# Mutating an antibody Fv against a DUF3876 domain-containing protein

The target is a DUF3876 domain-containing protein from Bacteroidales.

Target sequence (residues written without a prefix): MKRKNSKPFAAPQLHTHFPMREICGTWESLCGSPGLKIFHDGSRFRLKFIYKQNTAFTVPLCQSWGITFFYFYGMIRIAYDDERDMLLLTTEGEYKRVYD

Starting Fv (heavy chain H: and light chain L:, each numbered sequentially): VH: DVQLQESGPGLVKPSQSLSLTCTVTGYSITSGYYWNWIRQFPGNELEWMGYISYDGSTSYNPSLKSRISITRDTSKNQFFLQLNPVTTEDTATYYCARVSPFHPGEDYWGQGTLVTVSA VL: DIKMTQSPSLMSASPGEKVTMTCSASSSVGLFYWYQQKPRSSPKPWIYLGSNLFSGVPARFSGSGSGTSYSLTISSMEAEDAATYYCQQLGMTHLTFGAGTKLEIK

The two are predicted to dock like this:
Amino acid sequence: MKRKNSKPFAAPQLHTHFPMREICGTWESLCGSPGLKIFHDGSRFRLKFIYKQNTAFTVPLCQSWGITFFYFYGMIRIAYDDERDMLLLTTEGEYKRVYD
Amino acid sequence: DVQLQESGPGLVKPSQSLSLTCTVTGYSITSGYYWNWIRQFPGNELEWMGYISYDGSTSYNPSLKSRISITRDTSKNQFFLQLNPVTTEDTATYYCARVSPFHPGEDYWGQGTLVTVSA
Amino acid sequence: DIKMTQSPSLMSASPGEKVTMTCSASSSVGLFYWYQQKPRSSPKPWIYLGSNLFSGVPARFSGSGSGTSYSLTISSMEAEDAATYYCQQLGMTHLTFGAGTKLEIK
């Protein structure tokens, strides 16, 4: 059973509203969740799940109500720690950016 | 191990309310995932009815929206189905299931409970 | 709403035969699953993400496909594989099931 409720004792600064271009890129889960690719497709920002290399499922990325979120069988919120360059997804935990 | 078990009356009269309980062991229904009701008609057709999520939000099949309510009791680690009113067309085996969109290998189903709607 | 169409609705195979069944969707699906169901039992998760076997599923099973067209294959039929197989998709807000393929042993 995976636990997703761990946070650093001194929680880093997390932003719930930020320019979505800042989080574009490829992200790897620190908690065993599927990877993410966040990108702009020419008309809007999207989030693509990377399950087992060959599986792709893409959803729109949204901002309203002072939060950043997407719908995937319900609403999933994203917070961004710009000091550590990490994402926090409500139920899936922390993600780090993958660099070349 | 995560286990789900349906319980409730096996016989309901038309125009009355159907109430079922899903008891979950091995995982807290508030810690994650989506807690679903799915039914299977006598002709073997499966129908998704709706869910209650870990945070208490619900989503319902539009065909049932006027009749369905899914609730929970987090202290007992249970979630519930209410369908009101019922007709004979609601006769089915009712399943509860955990759905794990981010972890699709971790879905679990209950054993199912037959509910007959008959005068 | 996505419509899931399984073909054939009924088929038979002898032990050792290769079995293939299909599932078509009216539009591109989200996450794609196969379930196995035997009489008097609940549907059991069988294949997830189109091609990945759940724990305990025999290696003779495989899945393939993407978008709107998916298939389940048994490389060599065994008597225990006789069952009804359902496809299912999980989208942004709901689940949709196919009507099933009943597989019988000859």

Nothing here was tested at the bench; all structures and binding effects are a model's predictions.

## H:Phe102Met and L:His94Gln

H:Phe102, in CDR-H3, sits against target Pro34, Phe49, Phe70, Phe72, Ile76 and Glu92, while L:His94, in CDR-L3, only grazes Tyr73. With methionine and glutamine in their places, predicted affinity is about level. H:Met102 keeps every partner except Phe70, and L:Gln94 stays peripheral. A flexible hydrophobic chain can apparently replace the ring in this setting.

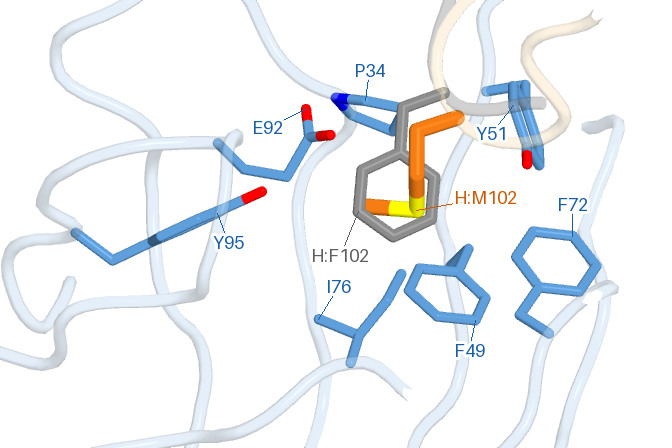
H:Phe102Met near Pro34, Phe49, Phe72 and Ile76, with the old side chain gray, the new one orange and target residues blue. Dashes in these pictures mark polar contacts in a single prediction; some don't hold up in repeat predictions, and the text doesn't count them.

## H:His103Leu and L:Leu95Gly

H:His103 rests on Ser33 and hydrogen-bonds to Glu92; L:Leu95 lies against Tyr73. This candidate is less likely to bind, by the model, which cannot place it reliably. Leucine's side chain cannot hydrogen-bond and glycine has none, so either mutation could be responsible.

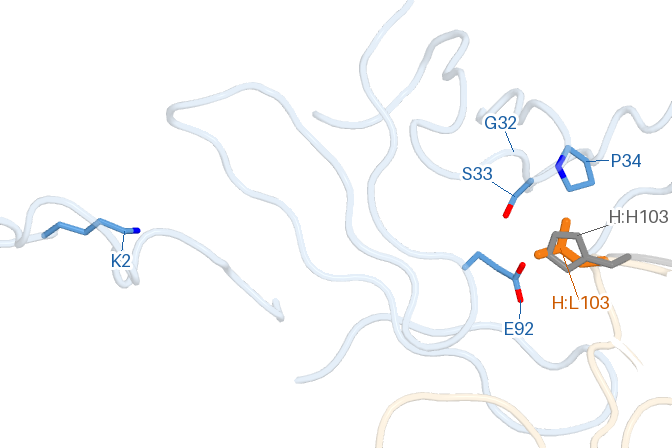
H:His103Leu with Ser33, Pro34 and Glu92.

## H:Pro101Ala and H:Pro104Ala

Both CDR-H3 prolines touch target Tyr51, H:Pro101 through a backbone hydrogen bond and H:Pro104 by packing. H:Pro101 also meets Phe72 and Tyr73. Predicted affinity falls sharply with the two alanines, and no dependable pose emerges. Proline restricts the backbone, so the pair may hold the loop in shape.

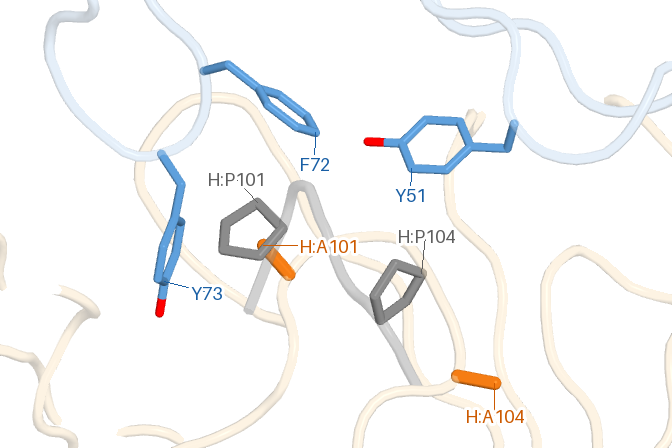
H:Pro101Ala and H:Pro104Ala laid onto the earlier pose, beside Tyr51, Phe72 and Tyr73.

## L:Leu90Ala and L:Leu95Arg

These CDR-L3 leucines both contact Tyr73, and L:Leu90 also reaches Phe72. The mutations are computed to be unfavorable. L:Ala90 loses Phe72. L:Arg95 hydrogen-bonds to the Tyr73 backbone, but H:Trp48 and H:Tyr51 lose their bonds to that residue. A long, charged side chain may disturb the pocket around the tyrosine.

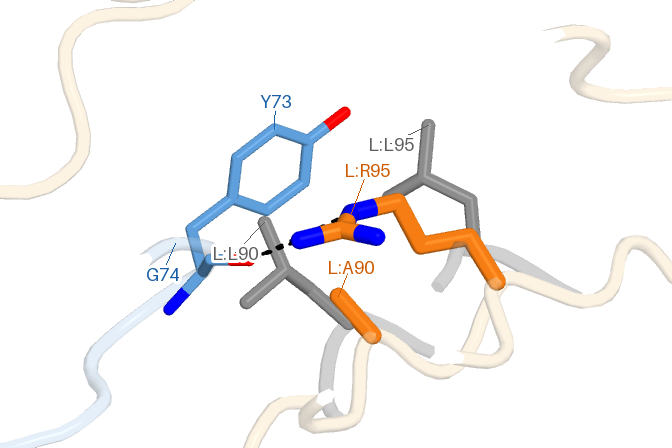
L:Leu90Ala and L:Leu95Arg near Tyr73 and Gly74, with the old binder laid onto the new pose.

## L:Leu31Pro and L:Leu95Met

L:Leu31, in CDR-L1, touches target Tyr51, Phe57 and Phe72, and L:Leu95 borders Tyr73. Predicted affinity rises, making this the best design so far, and both mutations carry forward. L:Pro31 keeps the two phenylalanines but not Tyr51, L:Met95 stays on Tyr73, and H:Tyr51 loses its hydrogen bond. The contacts do not explain the gain; proline may stiffen the loop, or methionine may fit more easily.

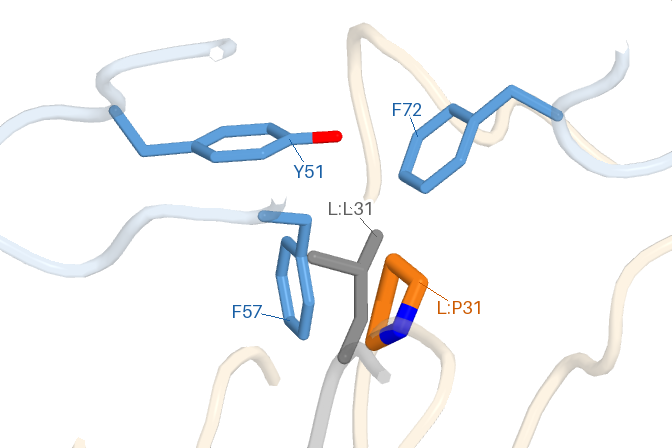
L:Leu31Pro with Tyr51, Phe57 and Phe72.

## H:Phe102Met and L:Met92Ile

H:Phe102 occupies its largely hydrophobic patch, while L:Met92 leans on Tyr71 and makes backbone hydrogen bonds with Tyr73 and Gly74. The pair is computed to be roughly neutral and is not kept. H:Met102 again misses Phe70, and L:Ile92 retains only the Tyr73 bond. Hydrogen bonds gained elsewhere, including one from L:Asn52 to Gln53, may compensate.

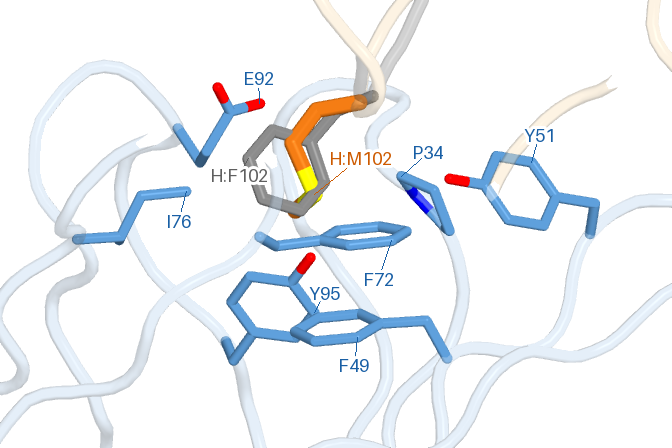
H:Phe102Met with Phe49, Phe72 and Ile76.

## L:Leu49Ser and L:Thr93Val

L:Leu49, in CDR-L2, covers target Tyr51, whereas L:Thr93 just brushes Tyr73 and Gly74. By the model, this candidate is less likely to bind. L:Val93 picks up Tyr71, but L:Ser49 hardly reaches Tyr51. A small polar residue is probably a poor cover for that ring.

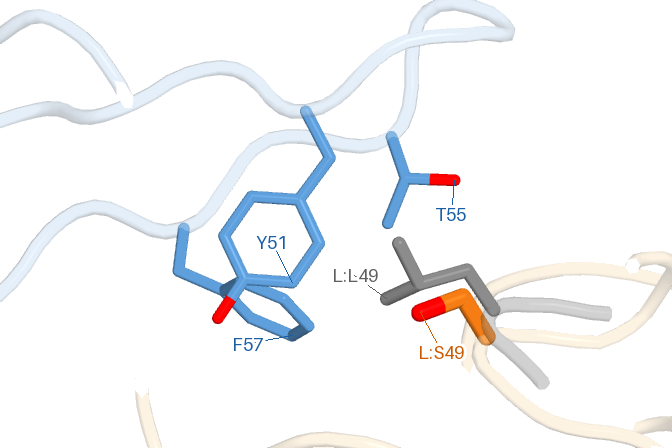
L:Leu49Ser with Tyr51, Thr55 and Phe57.

## H:His103Arg and L:Pro31Leu

H:His103 hydrogen-bonds to Ser33 and Glu92, and L:Pro31 sits on Phe57 and Phe72. Predicted affinity falls. H:Arg103 forms a salt bridge with Glu92 and hydrogen bonds with Ser33 and the Cys31 backbone, while the restored leucine touches only Phe72. Losing Phe57, or the cost of ordering a flexible arginine, may outweigh the new bonds.

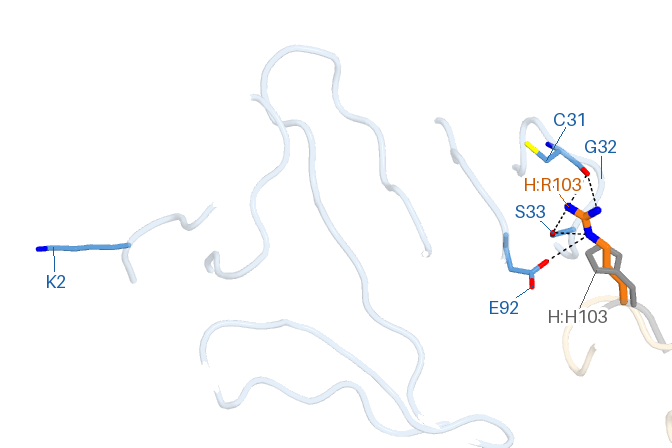
H:His103Arg with Cys31, Ser33 and Glu92.

## H:Tyr33Lys and L:Thr93Asn

H:Tyr33, in CDR-H1, has no lasting target contact, and L:Thr93 only skims Tyr73 and Gly74. The pair is computed to be favorable, and both mutations enter the best design so far. H:Lys33 still makes no steady contact. L:Asn93 gains a backbone-to-backbone hydrogen bond with Tyr73, as L:Met92 and H:Tyr34 lose their bonds to this target loop. Asparagine may suit a different CDR-L3 backbone shape, though an indirect effect of the lysine remains possible.

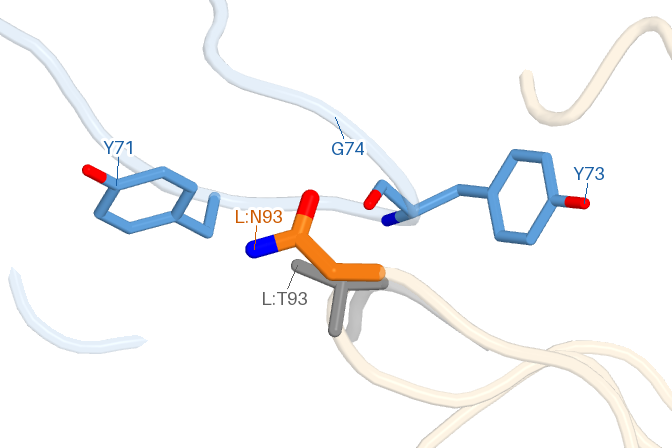
L:Thr93Asn with Tyr71, Tyr73 and Gly74.

## H:Phe102Met and L:His94Gln on the updated design

H:Phe102 still reaches Phe70 and its neighbors, and L:His94 still grazes Tyr73. This time, predicted affinity falls. The contacts change as they did before, with H:Met102 losing Phe70, so they do not explain the difference. Tolerance of a mutation evidently can depend on the surrounding sequence.

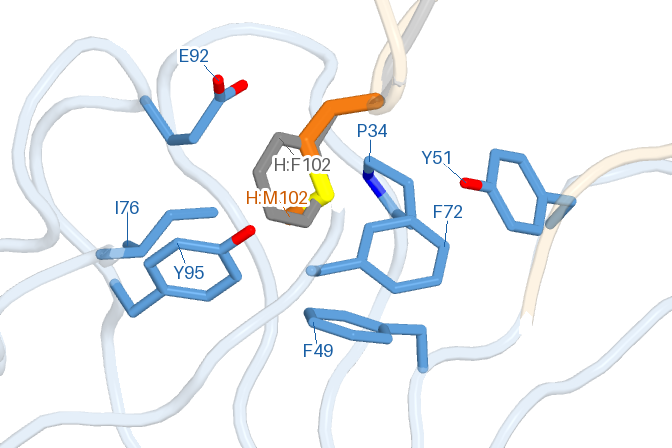
H:Phe102Met with Pro34, Phe49 and Phe72.

## H:Phe102Met and L:Met95Leu

H:Phe102 nestles among the target's phenylalanines, and L:Met95 flanks Tyr73. The candidate is much less likely to bind, by the model. Yet both replacements keep their partners, even Phe70, while hydrogen bonds to the Met75 backbone and a salt bridge from H:Asp55 to Arg77 appear. The contacts offer no explanation for the drop.

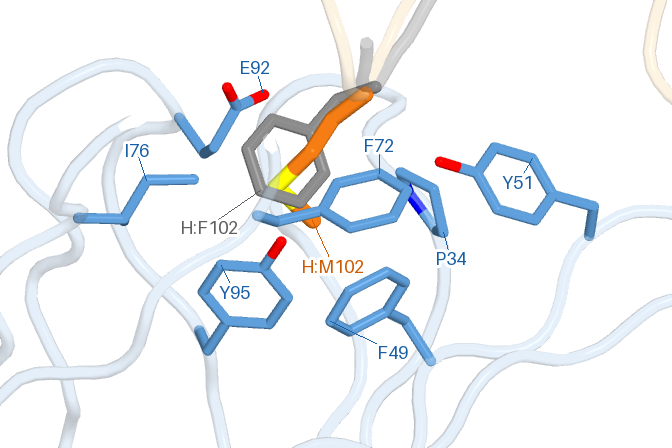
H:Phe102Met with Phe49, Phe72 and Glu92.

## L:His94Gln and L:Met95Leu

L:His94 lies at the edge of Tyr73, and L:Met95 presses against it. These mutations are computed to be unfavorable. Both positions keep their contacts, but backbone bonding shifts from L:Asn93 to L:Met92, and L:Leu49 loses Phe57. Both candidates that restore leucine fare worse, which suggests a preference for methionine without isolating it.

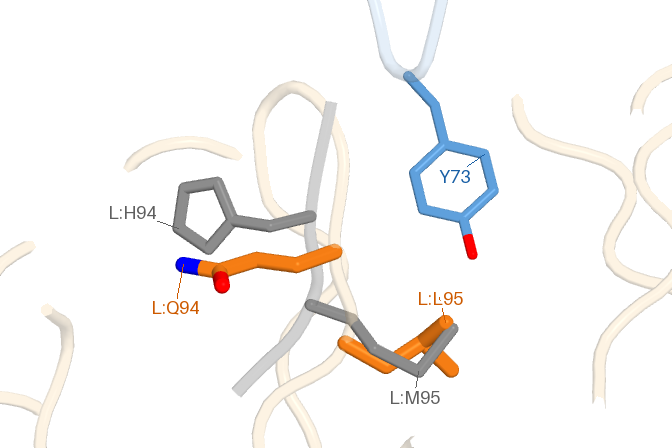
L:Met95Leu and L:His94Gln beside Tyr73.

## H:Tyr51Ile and L:Asn93Ser

H:Tyr51, in CDR-H2, packs against Tyr73, whose backbone bonds with L:Asn93. Predicted affinity falls steeply. H:Ile51 still touches Tyr73, but L:Ser93 scarcely does, and backbone bonding reverts to L:Met92. Removing an aromatic wall and rearranging CDR-L3 may together loosen the grip on this tyrosine.

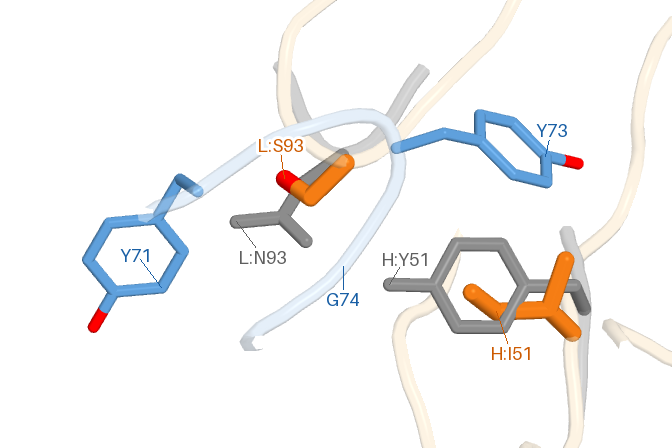
L:Asn93Ser and H:Tyr51Ile with Tyr71, Tyr73 and Gly74.

## H:Gly32Ala and L:Asn93His

H:Gly32, in CDR-H1, lightly touches Thr91, and L:Asn93 holds the Tyr73 backbone. The model finds this candidate about as likely to bind, so the best design so far stands. H:Ala32 settles against Thr91. L:His93 preserves the backbone bond, adds another hydrogen bond to Tyr73 and contacts Tyr71 and Gly74. L:Met95 loses Tyr73, perhaps cancelling those gains.

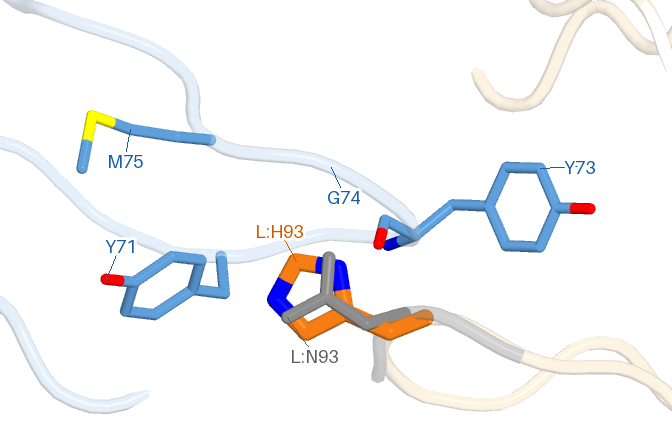
L:Asn93His with Tyr71, Tyr73 and Gly74.

## L:Gly30Tyr and L:Asn93Phe

L:Gly30, in CDR-L1, barely meets Phe57, while L:Asn93 bonds to Tyr73. Adding the two rings is computed to be unfavorable. L:Tyr30 reaches Val59, Phe72 and the Tyr71 backbone. L:Phe93 contacts Tyr71 and Gly74, but backbone bonding to Tyr73 moves to L:Gly91 and L:Met92. The extra packing may come at the cost of loop geometry.

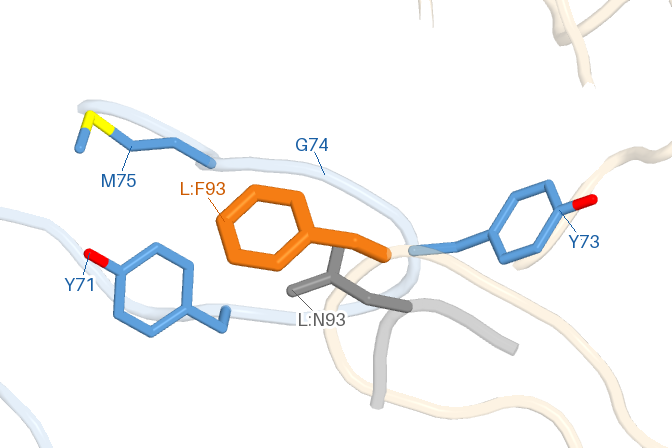
L:Asn93Phe with Tyr71, Tyr73 and Gly74.

## H:His103Asn and L:Tyr48Ala

H:His103 bonds to Ser33 and Glu92, whereas the framework residue L:Tyr48 has no persistent target contact. Predicted affinity falls a long way. H:Asn103 makes only glancing contacts, H:Pro101 loses its bond to target Tyr51, and L:Leu49 loses Phe57. Asparagine may be too short, and L:Ala48, still clear of the target, may leave nearby loops unsupported.

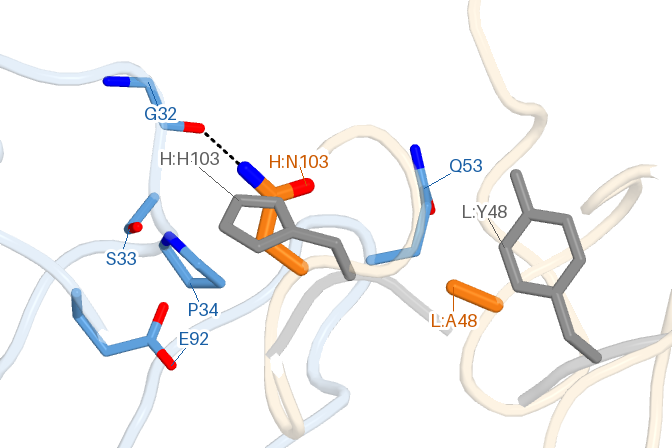
H:His103Asn with Ser33, Pro34 and Glu92.

## L:Gly91Tyr and L:Asn93Thr

L:Gly91 only brushes Tyr73, and L:Asn93 supplies a backbone bond to it. This candidate is less likely to bind, by the model. L:Tyr91 gains no real contact, L:Thr93 rests on Tyr71, and L:Met92 takes over the backbone bonding. That shift may be costly, as may replacing a flexible glycine.

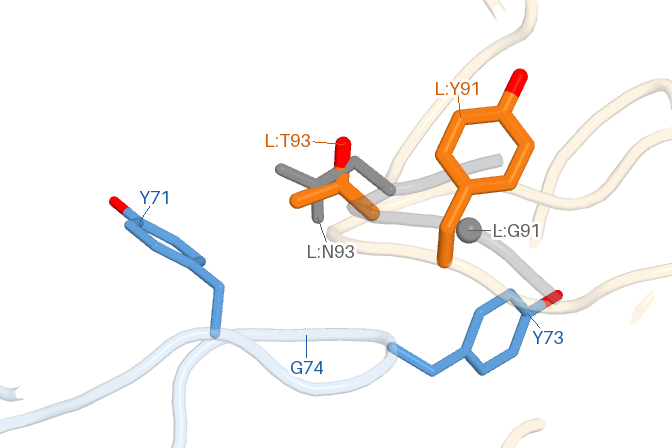
L:Asn93Thr and L:Gly91Tyr with Tyr71, Tyr73 and Gly74.

## The final design

The best design overall carries H:Tyr33Lys, L:Leu31Pro, L:Thr93Asn and L:Leu95Met. It is far more likely to bind than the start, by the model, with moderate confidence in the interface.

Final sequence: VH: DVQLQESGPGLVKPSQSLSLTCTVTGYSITSGKYWNWIRQFPGNELEWMGYISYDGSTSYNPSLKSRISITRDTSKNQFFLQLNPVTTEDTATYYCARVSPFHPGEDYWGQGTLVTVSA VL: DIKMTQSPSLMSASPGEKVTMTCSASSSVGPFYWYQQKPRSSPKPWIYLGSNLFSGVPARFSGSGSGTSYSLTISSMEAEDAATYYCQQLGMNHMTFGAGTKLEIK

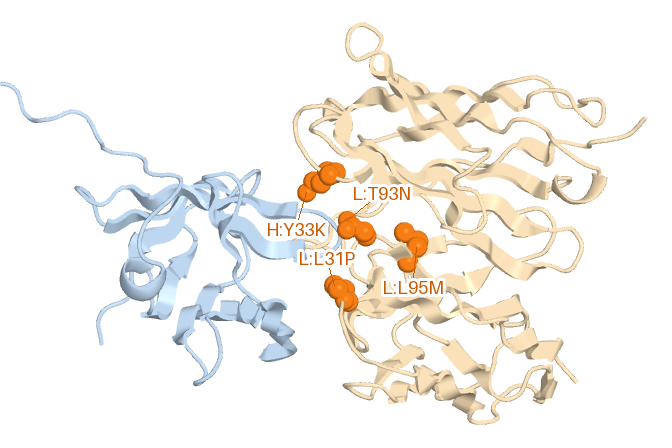
The final complex, with the target pale blue, the binder pale orange and side chains that differ from the start as orange spheres.

## What the target wants

The predictions favor enclosing Tyr73. H:Asn36 and H:Trp48 hydrogen-bond to it, while aromatic H:Tyr34 and H:Tyr51 and nonpolar H:Val99, H:Pro101, L:Leu90 and L:Met95 surround it. At L:93, asparagine or histidine preserves a backbone bond that goes with the best predicted results.

The neighboring aromatic surface suits hydrophobic partners: H:Phe102 against Phe49, Phe70 and Phe72; L:Pro31 against Phe57 and Phe72; and L:Leu49 and H:Pro104 against target Tyr51. At the polar edge, histidine at H:103 is favored for pairing with Ser33 and Glu92.

The predictions discourage removing both CDR-H3 prolines, shrinking the contacting leucines, placing arginine at L:95 or swapping the glycines at L:30 and L:91 for rings. Because every candidate carries two mutations, these single-position preferences are inferences, and extra contacts alone do not ensure higher predicted affinity.